Q: The target is the transcriptional coactivator p15 (PC4) C-terminal domain-containing protein from Bacilli.

Target sequence: MKETKYRVDWDIIEEIAVLYESQAGWTKELNIISWNGDEPKYDVRWWNPDKTRLGKGFTFTADELSKLKTILDIKLPDDSDRTR

Starting nanobody, numbered sequentially: EVQLVESGGGVVQPGGSLRLSCAASGFPFRRYPMYWYRQAAGIERELIASISGRGRANYVKSVKGRFTISRDNSENTMYLQMNSLRAEDTGLYYCAKKRPLFSLGGPPSLDELFYWGQGTLVTVSS

Co-folded model of the target and the binder:
């Protein structure tokens, strides 16, 4: 049986960015969140407009996100478009 | 619309205390972290403290142990208790709420990052 934890208790420690907003007003966001009082972690997920409902998303350790940053620096052009 | 209104500033002697308030409206206050910034004359605004919706507080080194941030989610109000005030604490104190940031294409200014109140003046003088 796959455990699906219902998260009733979250605490946004730091708002970082809104990556996308749907026509219905849902936002895909990057934040730092404490879940059930635990140590804060990076988190990317959907949120409803009133921030009362959690959407799908993933929590990242700092190490995981650092690896992702490195790969994305290689795979995506920067704003200056200097690399290609 | 987001509105933030600070109050409680005034003139106080070194070593004294003040309590600032920030009344907030236009958003689900209890779900959002809130911030206190201050601005001395001729200097950019600087973060001094933050508090999560559930009350987890963080402080910069210069105020830690002297200032206490708190909130009352039933009254949509944030507070800053300032003790052991020093001359260098003189400045305009702002409460702040982050704006939705949709772009990562360059460093945004503080005005682009936050909704601000009008500020409340704190003067620490002998």
């Amino acid at each position: 049986m796959k455990e699906t934890k219902y998260r009733v208790d979250w605490d946004i420690i730091e708002e970082i960015a809104v990556l996308y907003e749907s026509q219905a007003g849902w936002t895909k966001e990057l934040n730092i969140i404490s879940w059930n009082g635990d140590e804060p972690k990076y988190d990317v997920r959907w949120w409803n407009p009133d921030k009362t409902r959690l959407g799908k998303g993933f929590t990242f350790t700092a190490d995981e996100l650092s690896k992702l940053k490195t790969i994305l620096d290689i795979k995506l052009p920067d704003d200056s478009d200097r690399t290609r | 619309e987001v509105q933030l209104v600070e109050s409680g500033g005034g003139v106080v002697q070194p070593g004294g205390s003040l309590r600032l308030s920030c009344a907030a409206s236009g958003f689900p206050f209890r779900r959002y972290p809130m911030y206190w910034y201050r601005q001395a004359a001729g200097i950019e605004r600087e973060l001094i403290a933050s508090i999560s919706g559930r009350g987890r507080a963080n402080y910069v080194k210069s105020v830690k142990g002297r200032f206490t941030i708190s909130r009352d989610n039933s009254e949509n109000t944030m507070y800053l208790q300032m003790n052991s005030l020093r001359a260098e604490d003189t400045g305009l104190y702002y409460c702040a709420k982050k704006r939705p940031l949709f772009s990562l294409g360059g460093p945004p200014s503080l005005d682009e990052l936050f909704y601000w109140g009008q500020g409340t003046l704190v003067t620490v003088s002998s």

A: All structures and binding effects here are predictions from computer-built interfaces, not measurements.

Q: What happens in the first step, with Y35F in the binder's CDR1 and R56F in CDR2?

A: Predicted affinity falls sharply, so the starting design stays the parent. Binder R56 lies against target I13 and P40 and hydrogen-bonds to S34 and the G37 backbone, while binder Y35 only grazes the target. The variant has no reliable pose. Phenylalanine cannot make arginine's hydrogen bonds, which may matter, but neither change is tested alone.

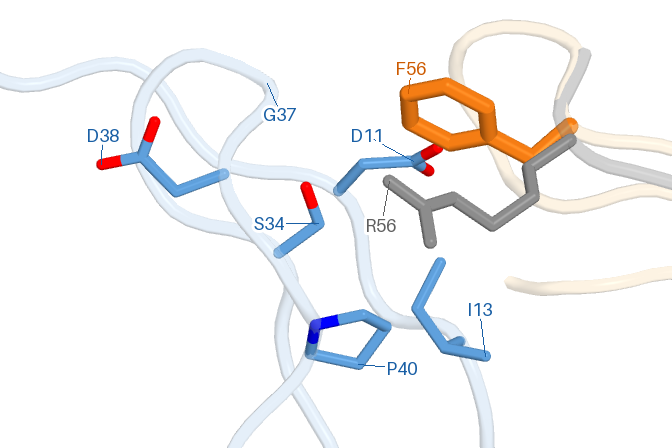
R56F near target I13, S34, G37 and P40, with the old side chain gray, the new one orange and target residues blue. The close-ups each come from a single predicted structure, whose polar contacts are dashed; a bond that most other predictions lack is treated as absent in the text.

Q: What about R31H in CDR1, S52T in CDR2, and K98N and F102N in CDR3?

A: This is a better predicted binder and becomes the parent. The pose shifts. Where binder R31 rested on target K51, H31 packs against W10, hydrogen-bonds to its side chain and backbone, and pairs backbone to backbone with I12. Binder T52 loses serine's hydrogen bond to target D11, N98 keeps lysine's contacts with target E15, and N102 gives up most of the packing on target V18.

Elsewhere, binder P28 meets target K51, R30 gains a salt bridge to target D9, and Y32 trades target K51 for I12. Binder P33 loses its contact with target E15, and R54 its backbone hydrogen bond to target D11. Histidine's fit along the target strand plausibly helps, though the four changes share the result.

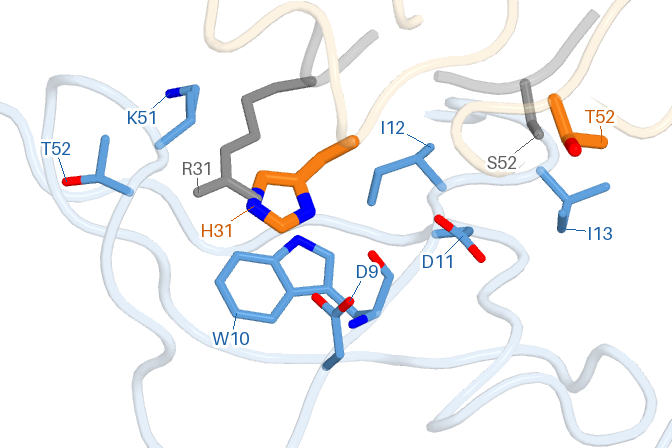
R31H and S52T beside target D9 through I13 and K51.

Q: How does the new parent take R30Y, R54W, K97S and L101F, spread across all three CDRs?

A: Predicted affinity is far lower, and the changes are dropped. In the parent, binder R30, R54 and K97 form salt bridges with target D9, D11 and E15 respectively, and L101 packs against target A17. The variant cannot be placed with confidence. Removing three positive charges that face an acidic surface is a likely cause.

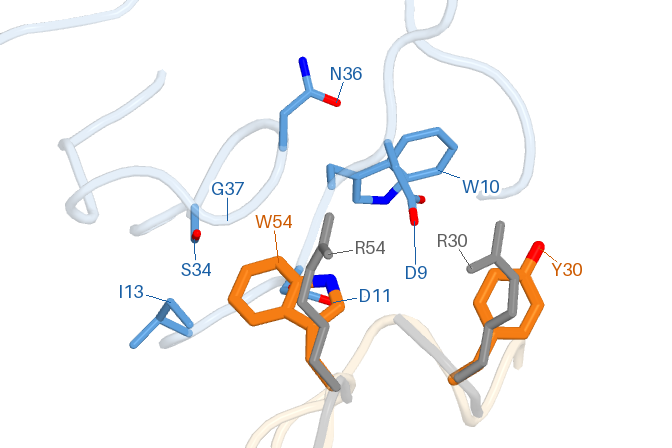
R54W and R30Y laid onto the parent's pose, near target D9, D11, N36 and G37.

Q: And R30K and G53N, with R99H and P100D in CDR3?

A: The set is computed to be strongly unfavorable, so the parent stands. Binder R30 pairs with target D9, G53 and R99 make only glancing contact, and P100 sits against target E15, A17 and V18. No convincing pose emerges afterward. Lysine preserves the charge at 30, whereas aspartate at 100 could both lose proline's packing and repel target E15.

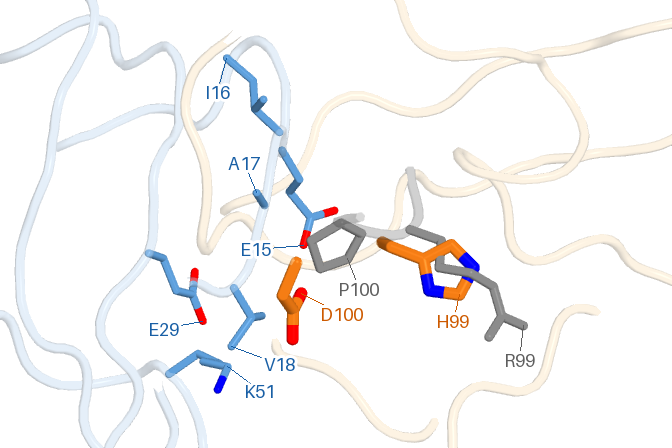
P100D and R99H overlaid on the parent's pose, with target E15 through V18, E29 and K51.

Q: What if T52S and N98K restore two starting residues?

A: Predicted affinity falls steeply, and T52 and N98 stay. Binder T52 only brushes target I13, while N98 packs against target E15 and hydrogen-bonds to its backbone. The variant lacks a dependable pose. Since serine and lysine both made contacts in the starting design, their suitability seems to depend on the residues around them.

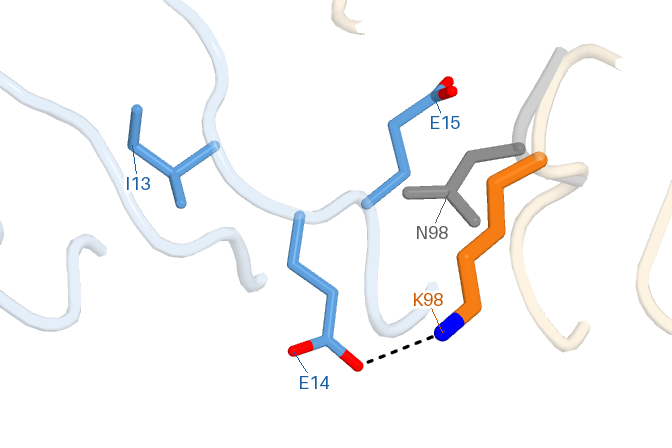
N98K beside target I13, E14 and E15.

Q: What does N98S do alone?

A: Predicted affinity rises, and S98 joins the parent. Asparagine's packing and its bond to the target E15 backbone give way to a hydrogen bond with the E15 side chain. Binder T52 also settles against target I13. A small hydroxyl is a good partner for a carboxylate and may let the surfaces fit more closely.

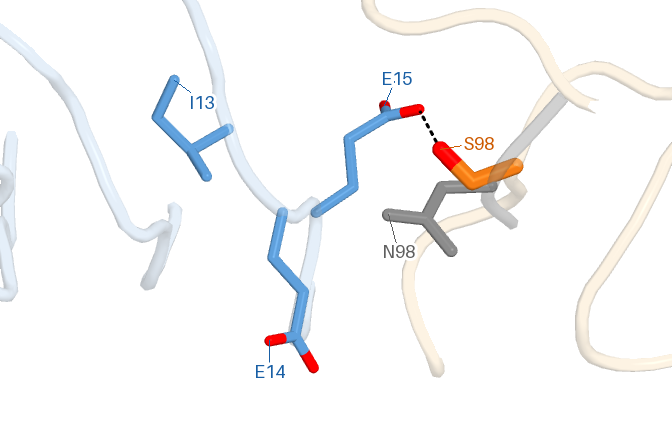
N98S with target I13, E14 and E15.

Q: How do H31R in CDR1 and P100R in CDR3 fare?

A: They make a much poorer predicted binder and are discarded. Binder H31 holds target W10 and I12, while P100 covers target E15, A17 and V18. With the arginines, no pose is trustworthy. Long, flexible, charged side chains may fit badly where compact rings sat, though the two effects cannot be separated.

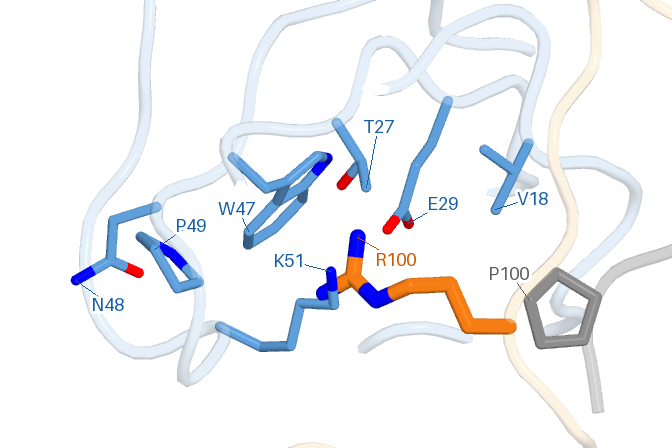
P100R laid onto the parent's pose, near target V18, E29, W47 and K51.

Q: What comes of Y32F, which removes a hydroxyl from CDR1?

A: Predicted affinity is much lower, so tyrosine stays. Binder Y32 packs against target I12 and E15, and F32 keeps both contacts while adding target K51. The contacts do not explain the loss, although this isolated change suggests that the hydroxyl matters.

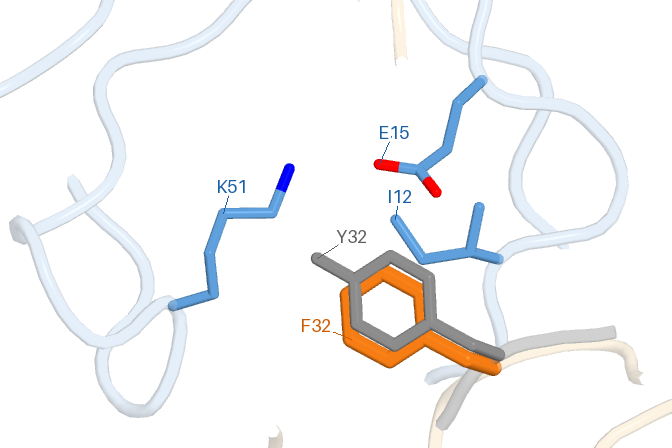
Y32F among target I12, E15 and K51.

Q: And P28L in CDR1 together with T52I in CDR2?

A: That pair is computed to be highly unfavorable and is not kept. Binder P28 rests on the target loop at K51 and T52, while the binder's own T52 touches target I13. The variant finds no well-defined pose. Both replacements are larger and may crowd these contacts, and losing proline could also loosen CDR1.

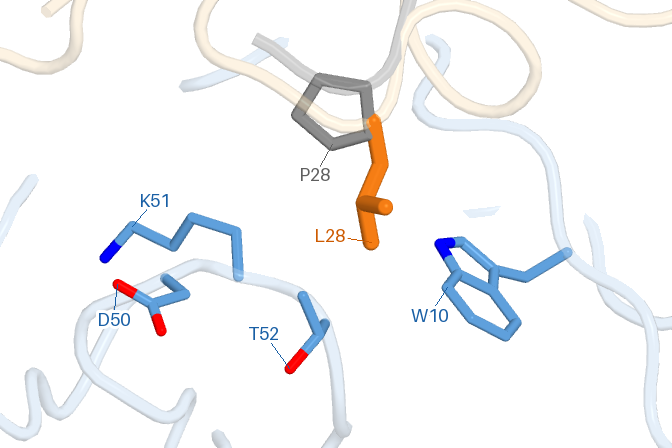
P28L near target W10, D50, K51 and T52.

Q: What about L101V in CDR3?

A: Predicted affinity is essentially unchanged, and the parent keeps leucine. Valine loses the packing against target A17 but preserves the backbone hydrogen bonds to I16 and V18. This suggests that the position works mainly through its backbone, at least with these two aliphatic side chains.

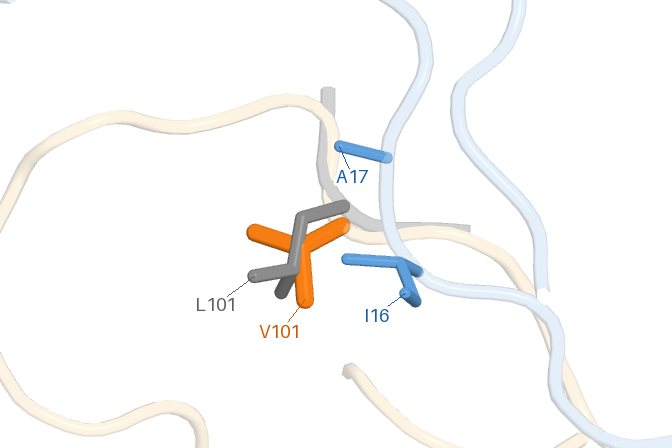
L101V beside target I16 and A17.

Q: What follows from T52S combined with S98K, N102F and P107K in CDR3?

A: The result is a poorer predicted binder, leaving the parent in place. Binder S52 only skims target I13, and K98 loses serine's hydrogen bond to target E15. Binder F102 gains packing on target V18, but P100 loses its contacts with target E15, A17 and V18. Position 107 makes no lasting contact either way. The added aromatic contact apparently cannot offset the losses.

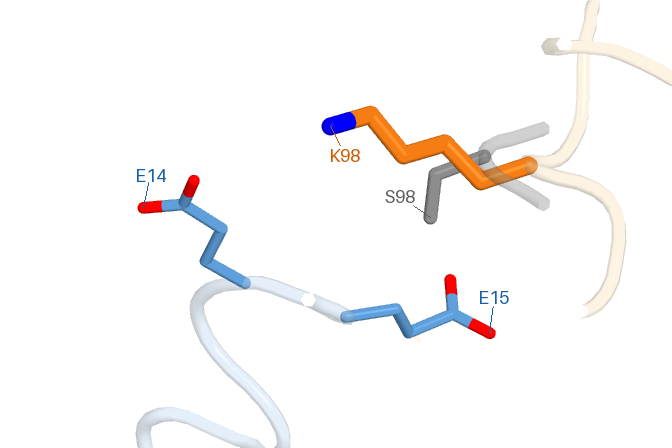
S98K next to target E14 and E15.

Q: How does T52V do by itself?

A: Predicted affinity falls, so threonine is retained. Both side chains pack against target I13, and the contacts offer no explanation. Valine has nearly threonine's shape with a methyl replacing the hydroxyl, so some polarity may be preferred at this CDR2 position.

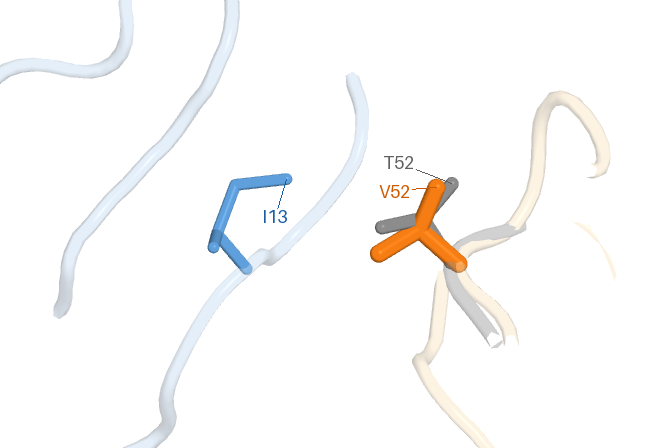
T52V against target I13.

Q: What about H31R and P33T in CDR1, with S98R and L101F in CDR3?

A: Predicted affinity drops a long way, and none is carried forward. The changes affect binder H31 on target W10, P33 on target I12, S98 on target E15 and L101 on target A17. The variant has no reliable placement. Disturbing both loops' hold on the target strands may be too much, but no single change can be blamed.

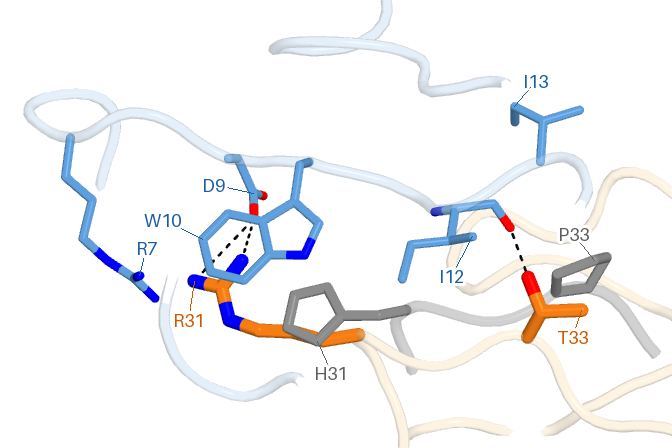
H31R and P33T near target R7, D9, W10, I12 and I13.

Q: And P33W alone?

A: It is computed to be very unfavorable, and proline stays. Binder P33 packs against target I12, whereas tryptophan leaves the pose unresolved. Its large ring probably does not fit there, and CDR1 may also depend on proline's constrained backbone.

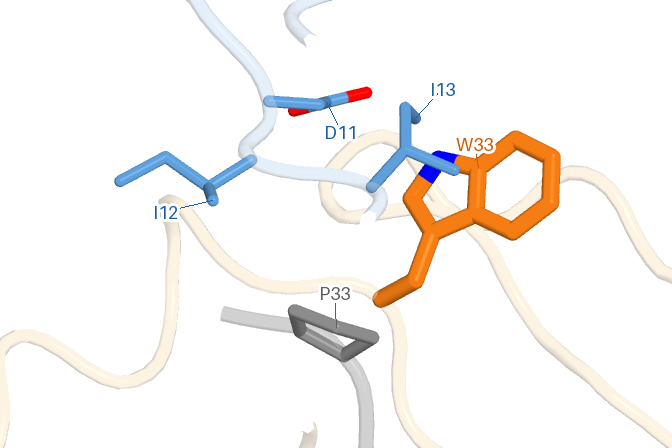
P33W beside target D11, I12 and I13.

Q: What happens when H31R and P33T come with P100R and L101R?

A: This is a far poorer predicted binder, so the parent is unchanged. Binder H31 and P33 normally pack on target W10 and I12, and P100 and L101 lie along the stretch from target E15 to V18. No credible pose remains. Placing several charges against largely nonpolar side chains may be costly, even with acidic residues nearby.

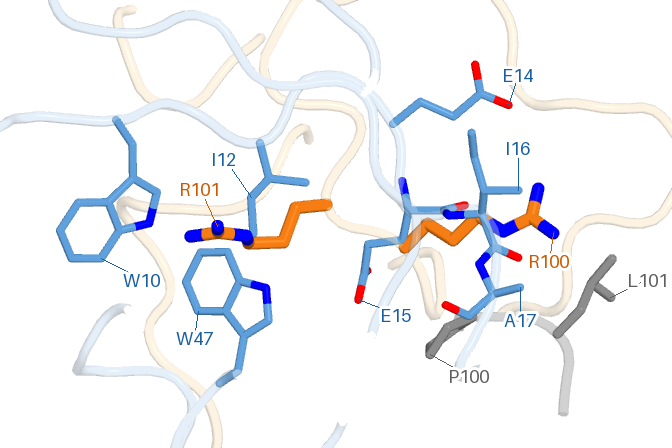
P100R and L101R overlaid on the parent's pose, near target E14 through A17 and W47.

Q: What do N58D in CDR2 and D111S in CDR3 do?

A: Predicted affinity is higher, and both enter the parent. Neither position makes steady contact with the target before or after, so the contacts do not account for the gain. Moving a negative charge might alter loop shape or longer-range electrostatics, but that is conjecture.

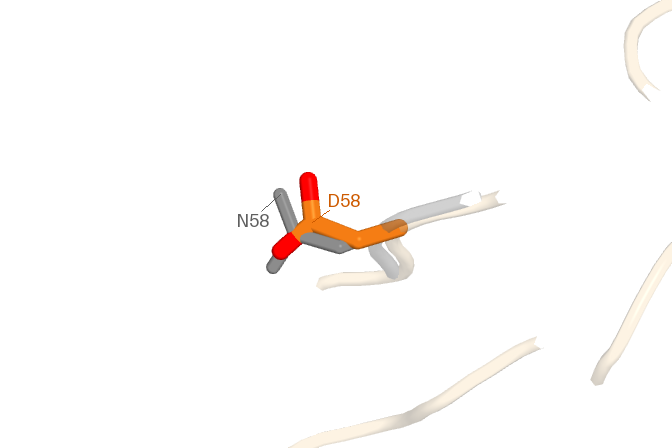
N58D, with no target residue close enough to be drawn.

Q: Which design comes out best overall?

A: The one from that step, carrying R31H, S52T, N58D, K98S, F102N and D111S relative to the start. Its predicted affinity is far higher than the starting design's, and its modelled interface is moderately confident.

Final sequence: EVQLVESGGGVVQPGGSLRLSCAASGFPFRHYPMYWYRQAAGIERELIASITGRGRADYVKSVKGRFTISRDNSENTMYLQMNSLRAEDTGLYYCAKSRPLNSLGGPPSLSELFYWGQGTLVTVSS

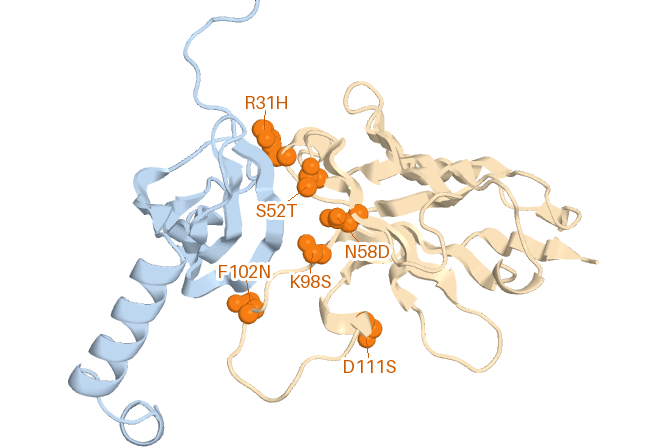
The final complex, with the target pale blue, the binder pale orange and side chains that differ from the start as orange spheres.

Q: So what does this target want from a binder?

A: The predictions favor a binder that follows the target strands from W10 to V18, with backbone hydrogen bonds from binder 31 to target I12 and from binder 101 to target I16 and V18. Histidine suits 31, where it also engages target W10, and either leucine or valine serves at 101. Compact prolines at binder 28, 33 and 100 supply packing. Positive side chains at binder 30, 54 and 97 meet the target's acids: in the final model, R30 and R54 pair with D9, and K97 with E15.

The predictions also favor hydroxyl-bearing residues at three binder positions: tyrosine over phenylalanine at 32, threonine over valine at 52, and serine over asparagine at 98. They argue against tryptophan at 33. With less certainty, because those changes came in groups, they also disfavor removing the salt bridges, putting a charge at 100, or placing long basic side chains at 31 and 98.